The starting design is a 77-residue minibinder that lays two helices against a bacterial SMI1/KNR4 family protein. All structures and binding outcomes here come from computation, and none has been measured.

Target sequence: MANAFDKYLSSLELNDPASIDEIENAEKTLEVTLPSSYKEFLRTSNGAEGDIGENFYLMLWKVDELAELNEAYGVDEFAEGLLLIGSDGGDIAFGFDKRTAMMNIIAVPFIGMSLEEVKRAGGDFVDFLKNLYEGAEF

Starting design: MSRKKDEEEEEELRERIEELEEELREKMRELPKNRRENRDDFPEWLQELKETMEEYRAAIKELAEIEEDLQEVEDER

From the binder's first helix, Met28 rests against the target's Tyr73 and Phe110, while Arg25 and Arg35 form salt bridges with the target's Asp91 and Glu65. From the second, Leu49 and Met53 also meet target Tyr73, and Arg57 and Lys61 pair with target Glu77. Each trial edits the binder and is compared with the parent, the best design so far.

Would the variant with R25S and R57K be expected to bind less well than the parent? No, about as well. Lys57 keeps arginine's contact with target Phe78 and its salt bridge to target Glu77. Ser25 only grazes the target and gives up the bridge to its Asp91, which therefore seems dispensable here. Neither edit is kept.

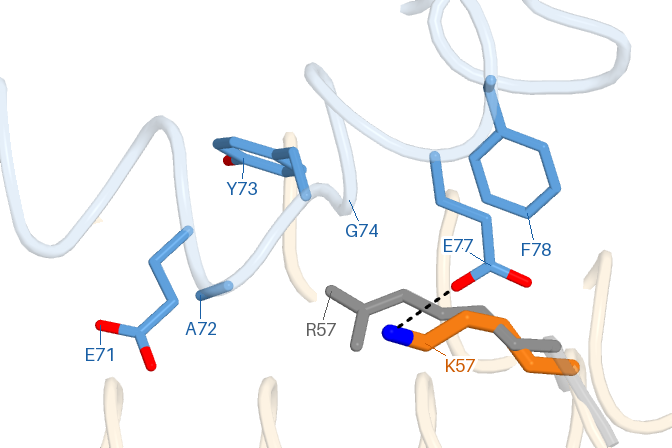
R57K near target Tyr73, Glu77 and Phe78, with the old side chain gray, the new one orange and the target's residues blue. Here and below, any dashes link polar atoms that lie close in one sampled model; the text follows the consensus of the predictions, so the two can differ.

Is complex formation favoured or disfavoured by K5E? Neither, in the prediction. Position 5, early in the first helix, makes no lasting contact with the target as either residue, so the charge reversal probably goes unnoticed. The parent stays.

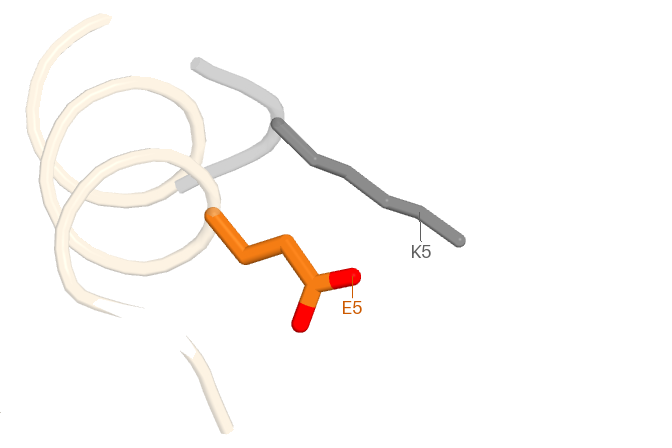
K5E, with no target residue near enough to draw.

Do P32M and R57H together make the modelled binding tighter or looser? Tighter. Met32 meets target Met59 as proline did, but is more flexible and better suited to a helix. His57 stays against target Phe78 while losing the salt bridge to Glu77, and the binder's Lys50 gains one to target Glu71. Either edit could be responsible, and both are carried forward.

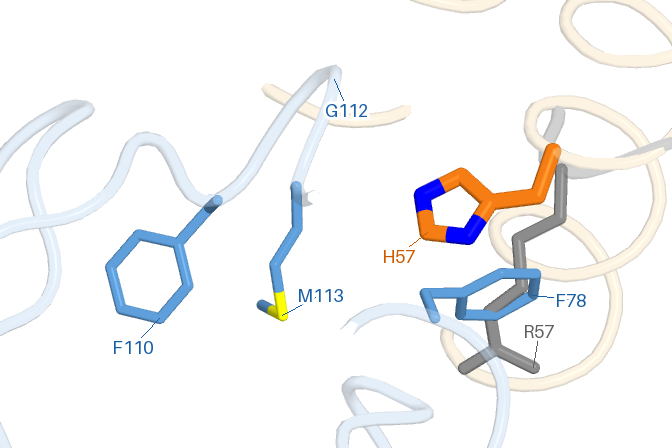
R57H near target Phe78, Gly112 and Met113, with the old binder laid onto the new pose.

Suppose someone claims that R25I with M28Y makes a better binder. Do the predictions agree? They disagree: it is far worse, and the variant has no reliable placement on the target. Arg25 had paired with target Asp91, and Met28 had fitted against target Tyr73, Phe110 and Ile111. A rigid ring may not fit where methionine bends, though the isoleucine could equally be at fault. The parent stays.

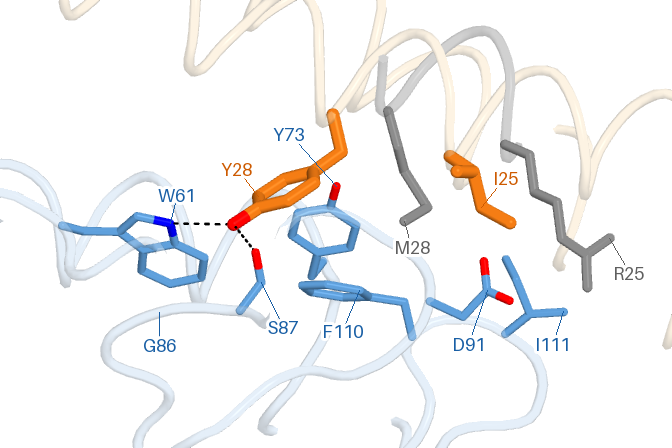
M28Y and R25I near target Tyr73, Asp91, Phe110 and Ile111.

Which way does predicted affinity move with M28W and K50Y? Sharply downward, with no dependable binding arrangement. Tryptophan may crowd the hydrophobic patch that Met28 occupied, and tyrosine cannot replace Lys50's salt bridge to target Glu71. Both edits are dropped.

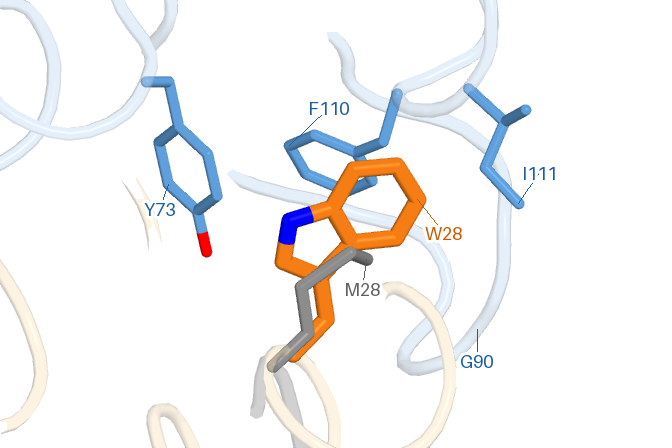
M28W near target Tyr73, Phe110 and Ile111.

How does L49Y affect the computed favourability of binding? It goes down a long way. Leu49, in the second helix, lay against target Tyr73. The binder now sits differently, with Tyr49 hydrogen-bonded to target Asp91. The larger, more polar side chain probably cannot fit the original site, and the edit is dropped.

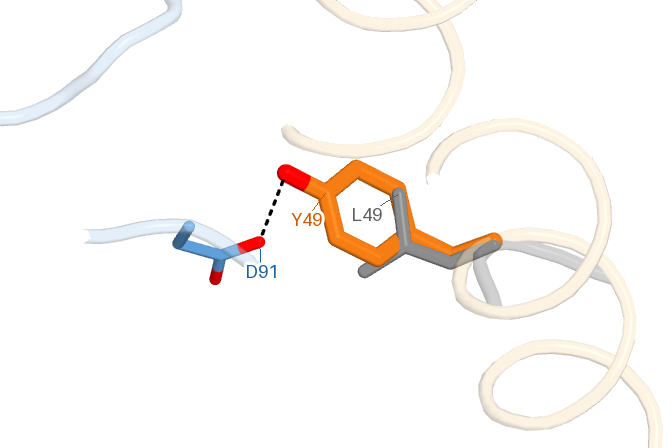
L49Y near target Asp91, with the old binder laid onto the new pose.

Would a variant with R35D and Y56W be predicted to bind less well than the parent? Yes, less well. Asp35 loses arginine's salt bridge to target Glu65 and brings negative charge toward an acidic surface. Trp56 still lies against target Ile111 and Gly112, but without tyrosine's hydrogen bond to the Gly112 backbone. Either change could matter, and neither is kept.

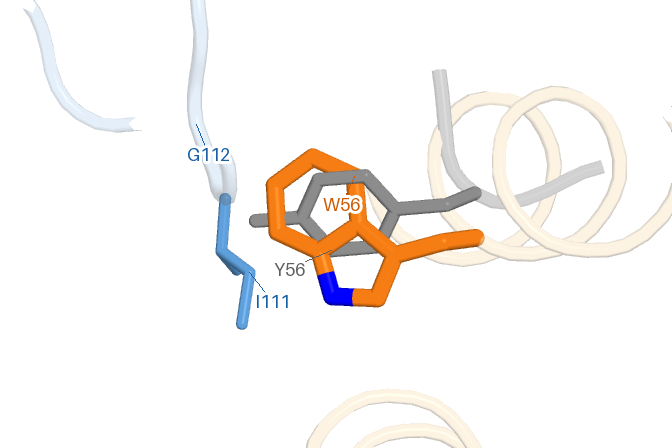
Y56W near target Ile111 and Gly112.

Do M28K and L46Q favour or disfavour the modelled complex? They strongly disfavour it, and no convincing pose emerges. Lysine puts a charge where Met28 met the target's hydrophobic patch, and glutamine puts a polar group where Leu46 touched target Glu68 and Ala72. Burying either is likely to be costly. The parent stays.

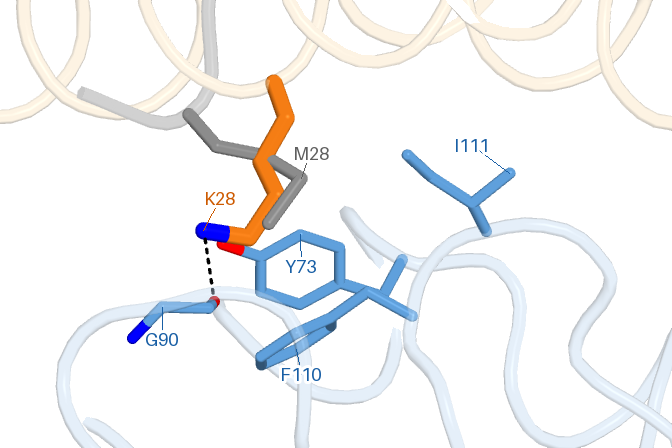
M28K near target Tyr73, Phe110 and Ile111.

With M28V and L49V, should we expect tighter or looser binding than the parent's? Much looser, and the binder's position becomes uncertain. Both original residues touched target Tyr73. Valine is hydrophobic too, but it is shorter and less comfortable in a helix, so the pair may leave a gap around that ring. Both edits are dropped.

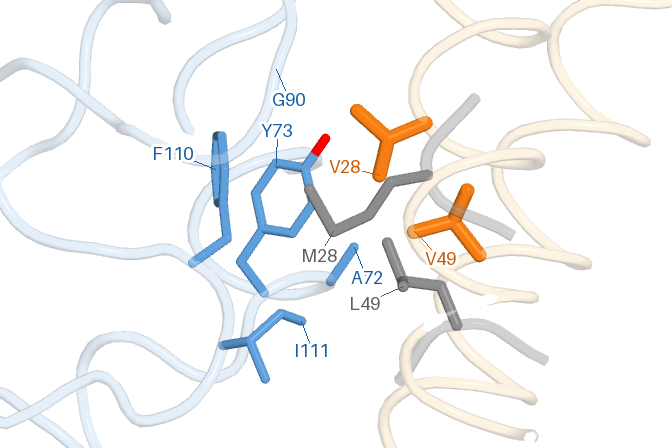
M28V and L49V near target Ala72, Tyr73, Phe110 and Ile111.

Is it fair to say that R35P with H57Y improves the binder? No, the two designs are predicted to be about equal. Pro35 trades the salt bridge with target Glu65 for contact with target Glu49, while the binder's Tyr57 keeps touching target Phe78 and also reaches Glu77. Gains and losses may cancel, but the Glu65 bridge does not appear essential. The parent stays.

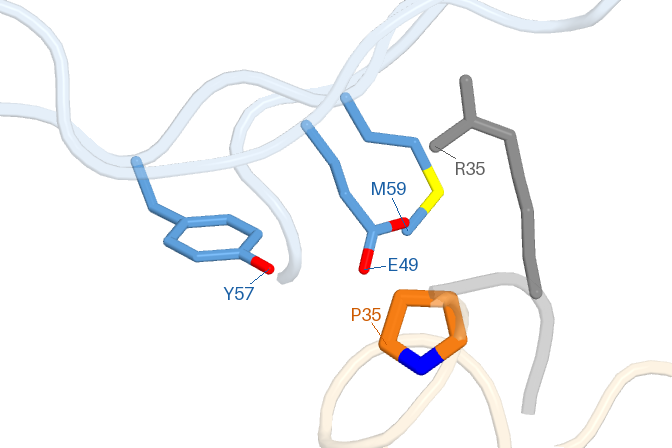
R35P near target Glu49, Tyr57 and Met59, with the old binder laid onto the new pose.

Where do M53W and H57F take the predicted affinity? Far downward, leaving no trustworthy pose. Met53 lay against target Tyr73, and His57 against target Phe78. Since the similarly sized tyrosine was tolerated at binder position 57, crowding by Trp53 is the likelier cause, though it is not tested alone. Neither edit is kept.

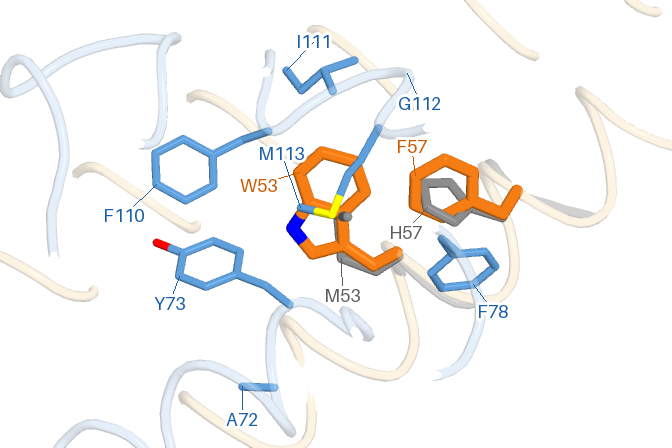
M53W and H57F near target Tyr73, Phe78 and Phe110, with the variant laid onto the earlier design's pose.

What happens to the computed favourability of binding with E21A and K50R? It goes up. Ala21 keeps the contact with target Ile111 while removing an acid beside that hydrophobic residue. Lys50 had paired with target Glu71, whereas Arg50 hydrogen-bonds to that residue's backbone, touches target Gly74 and bridges to target Glu77. Arginine's broad charged tip suits such multiple partners, but the credit cannot be divided. Both edits are carried forward.

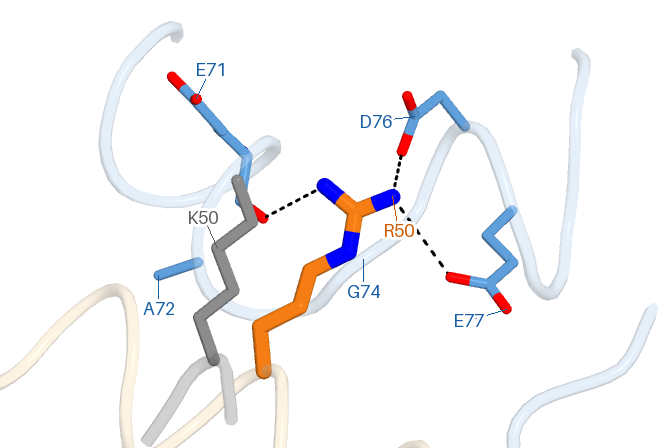
K50R near target Glu71, Gly74 and Glu77.

Would the R25L variant be expected to bind less well than this new parent? Yes, far less well. Leu25 keeps the contact with target Ile111 but loses the salt bridge to target Asp91. Serine also lost that bridge, without harm in an earlier background, so the trouble may be a hydrophobic group beside the aspartate. The contacts do not settle it. Arg25 stays.

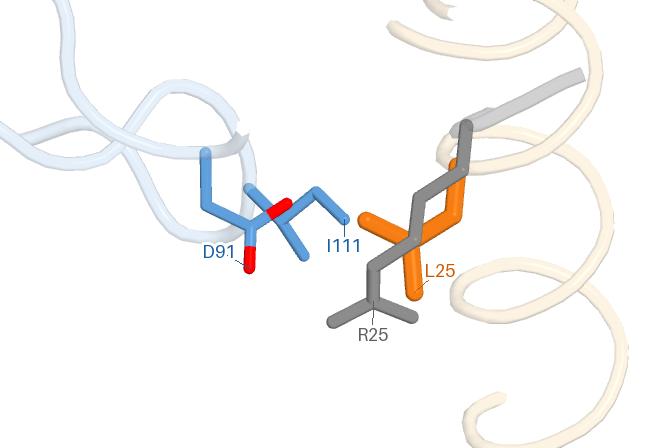
R25L near target Asp91 and Ile111.

Is the predicted complex helped or hindered by R25A and M32L? Greatly hindered, with no well-defined placement. Alanine cannot pair with target Asp91, and branched leucine may fit less well than Met32 did against target Met59 and Leu69. Either could account for the loss, and both are dropped.

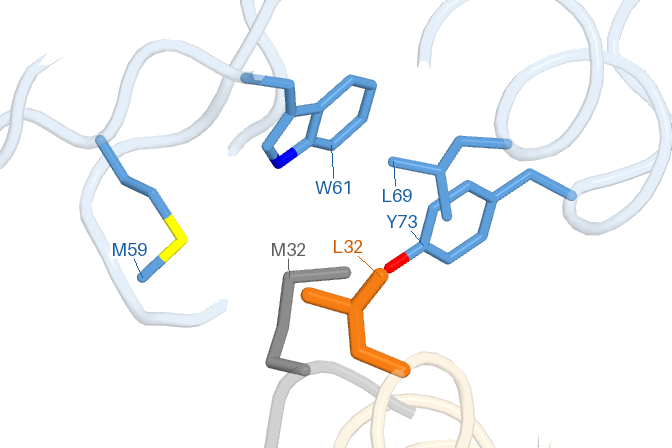
M32L near target Met59, Trp61 and Leu69.

Do L49M and H57V tighten or loosen the modelled binding? They loosen it greatly, and the pose becomes unreliable. Leu49 had met target Ala72 and Tyr73, and His57 target Phe78 and Gly112. Methionine changes the shape of the first contact, and valine may be too short for the second. The parent stays.

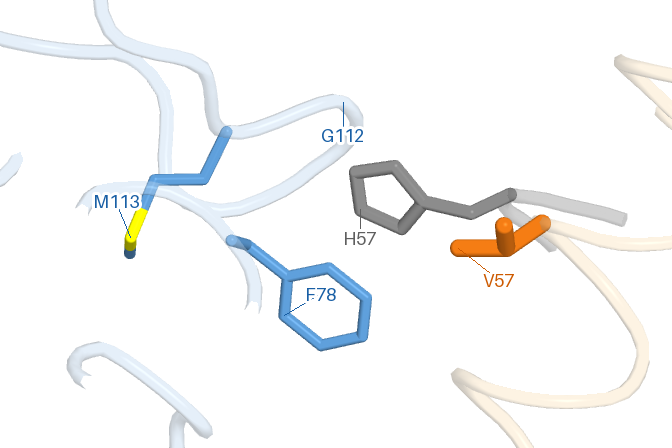
H57V near target Phe78, Gly112 and Met113, with the variant laid onto the earlier design's pose.

Would you agree that M28V with L46F makes a better binder? The prediction says far worse, with no credible docked arrangement. Valine may not span the target's Tyr73, Phe110 and Ile111 as Met28 did, and phenylalanine may be too bulky where Leu46 met target Ala72. Every replacement of Met28 has fared badly, though always alongside another edit. Neither edit is kept.

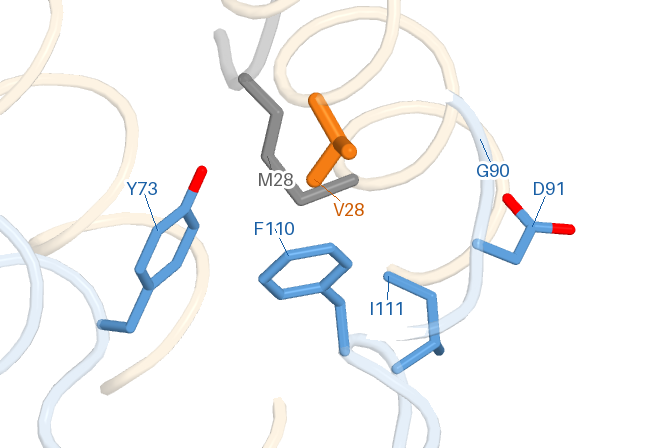
M28V near target Tyr73, Phe110 and Ile111.

In which direction do R36N and R50M move the expected affinity? Downward. Asn36 hydrogen-bonds to target Lys62, removing a like-charge pairing, but loses Arg36's salt bridge to target Glu65. Met50 only brushes the target, without arginine's links to the Glu71 backbone and to Glu77. The lost polar contacts probably outweigh the relief, and the parent stays.

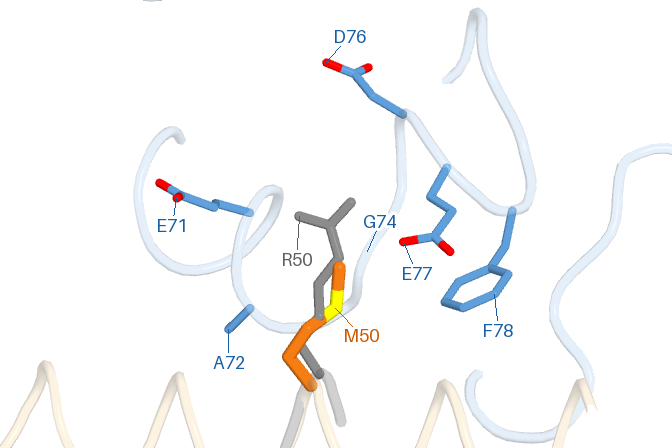
R50M near target Glu71, Gly74 and Glu77.

How is the modelled favourability of binding affected by L31W? It falls steeply. Leu31, in the first helix, sat against target Leu69 and Tyr73. With tryptophan the binder shifts, and the new ring finds no lasting contact, which suggests it is too large for that space. The edit is dropped.

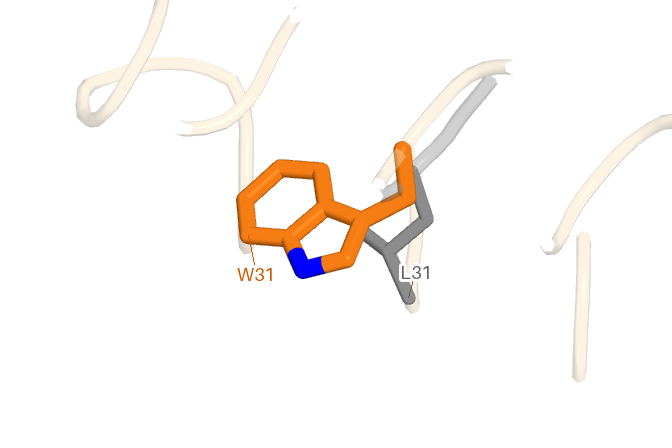
L31W, with the old binder laid onto the new pose and no target residue near enough to draw.

Would the E54F variant be predicted to bind less well than the parent? No, it would bind better. Glu54, in the second helix, sat close to target Glu77, one negative charge against another. Phe54 removes that pairing and lies against both target Glu77 and Phe78. Less repulsion and added aromatic contact probably both help, and this edit, made alone, is kept.

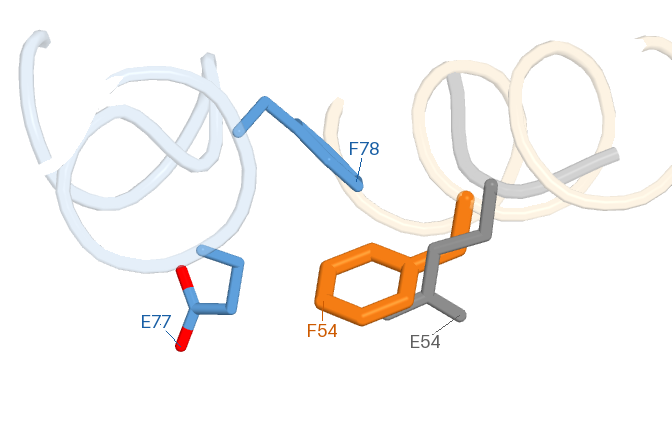
E54F near target Glu77 and Phe78.

The best design overall carries E21A, P32M, K50R, E54F and R57H. It has a confidently modelled interface and is predicted to bind far better than the start.

Final design: MSRKKDEEEEEELRERIEELAEELREKMRELMKNRRENRDDFPEWLQELRETMFEYHAAIKELAEIEEDLQEVEDER

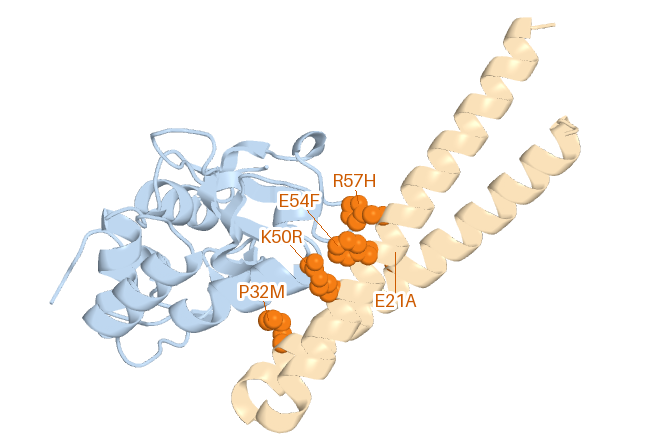
The whole final complex, with the target pale blue, the binder pale orange and the side chains that differ from the start as orange spheres.

For this target, the predictions favour a closely fitted hydrophobic centre. The binder's Met28, Leu49 and Met53 gather around target Tyr73, with Met32 against target Met59 and Leu69, and Leu46 against target Ala72. These positions appear to want medium-sized nonpolar side chains. Large rings are best avoided at binder positions 31 and 49, where single edits displace the binder. Paired edits also caution against shrinking, enlarging or adding polarity to this centre.

Toward the edge, the predictions welcome rings: the binder's Phe54 and His57 meet target Phe78, and its Tyr56 meets target Ile111 and Gly112. The acidic rim appears to suit arginine at binder position 50, reaching target Glu77, and at position 25, reaching target Asp91, although not every salt bridge is needed. They disfavour leucine at binder position 25 and an acid at position 54, facing the target's Glu77.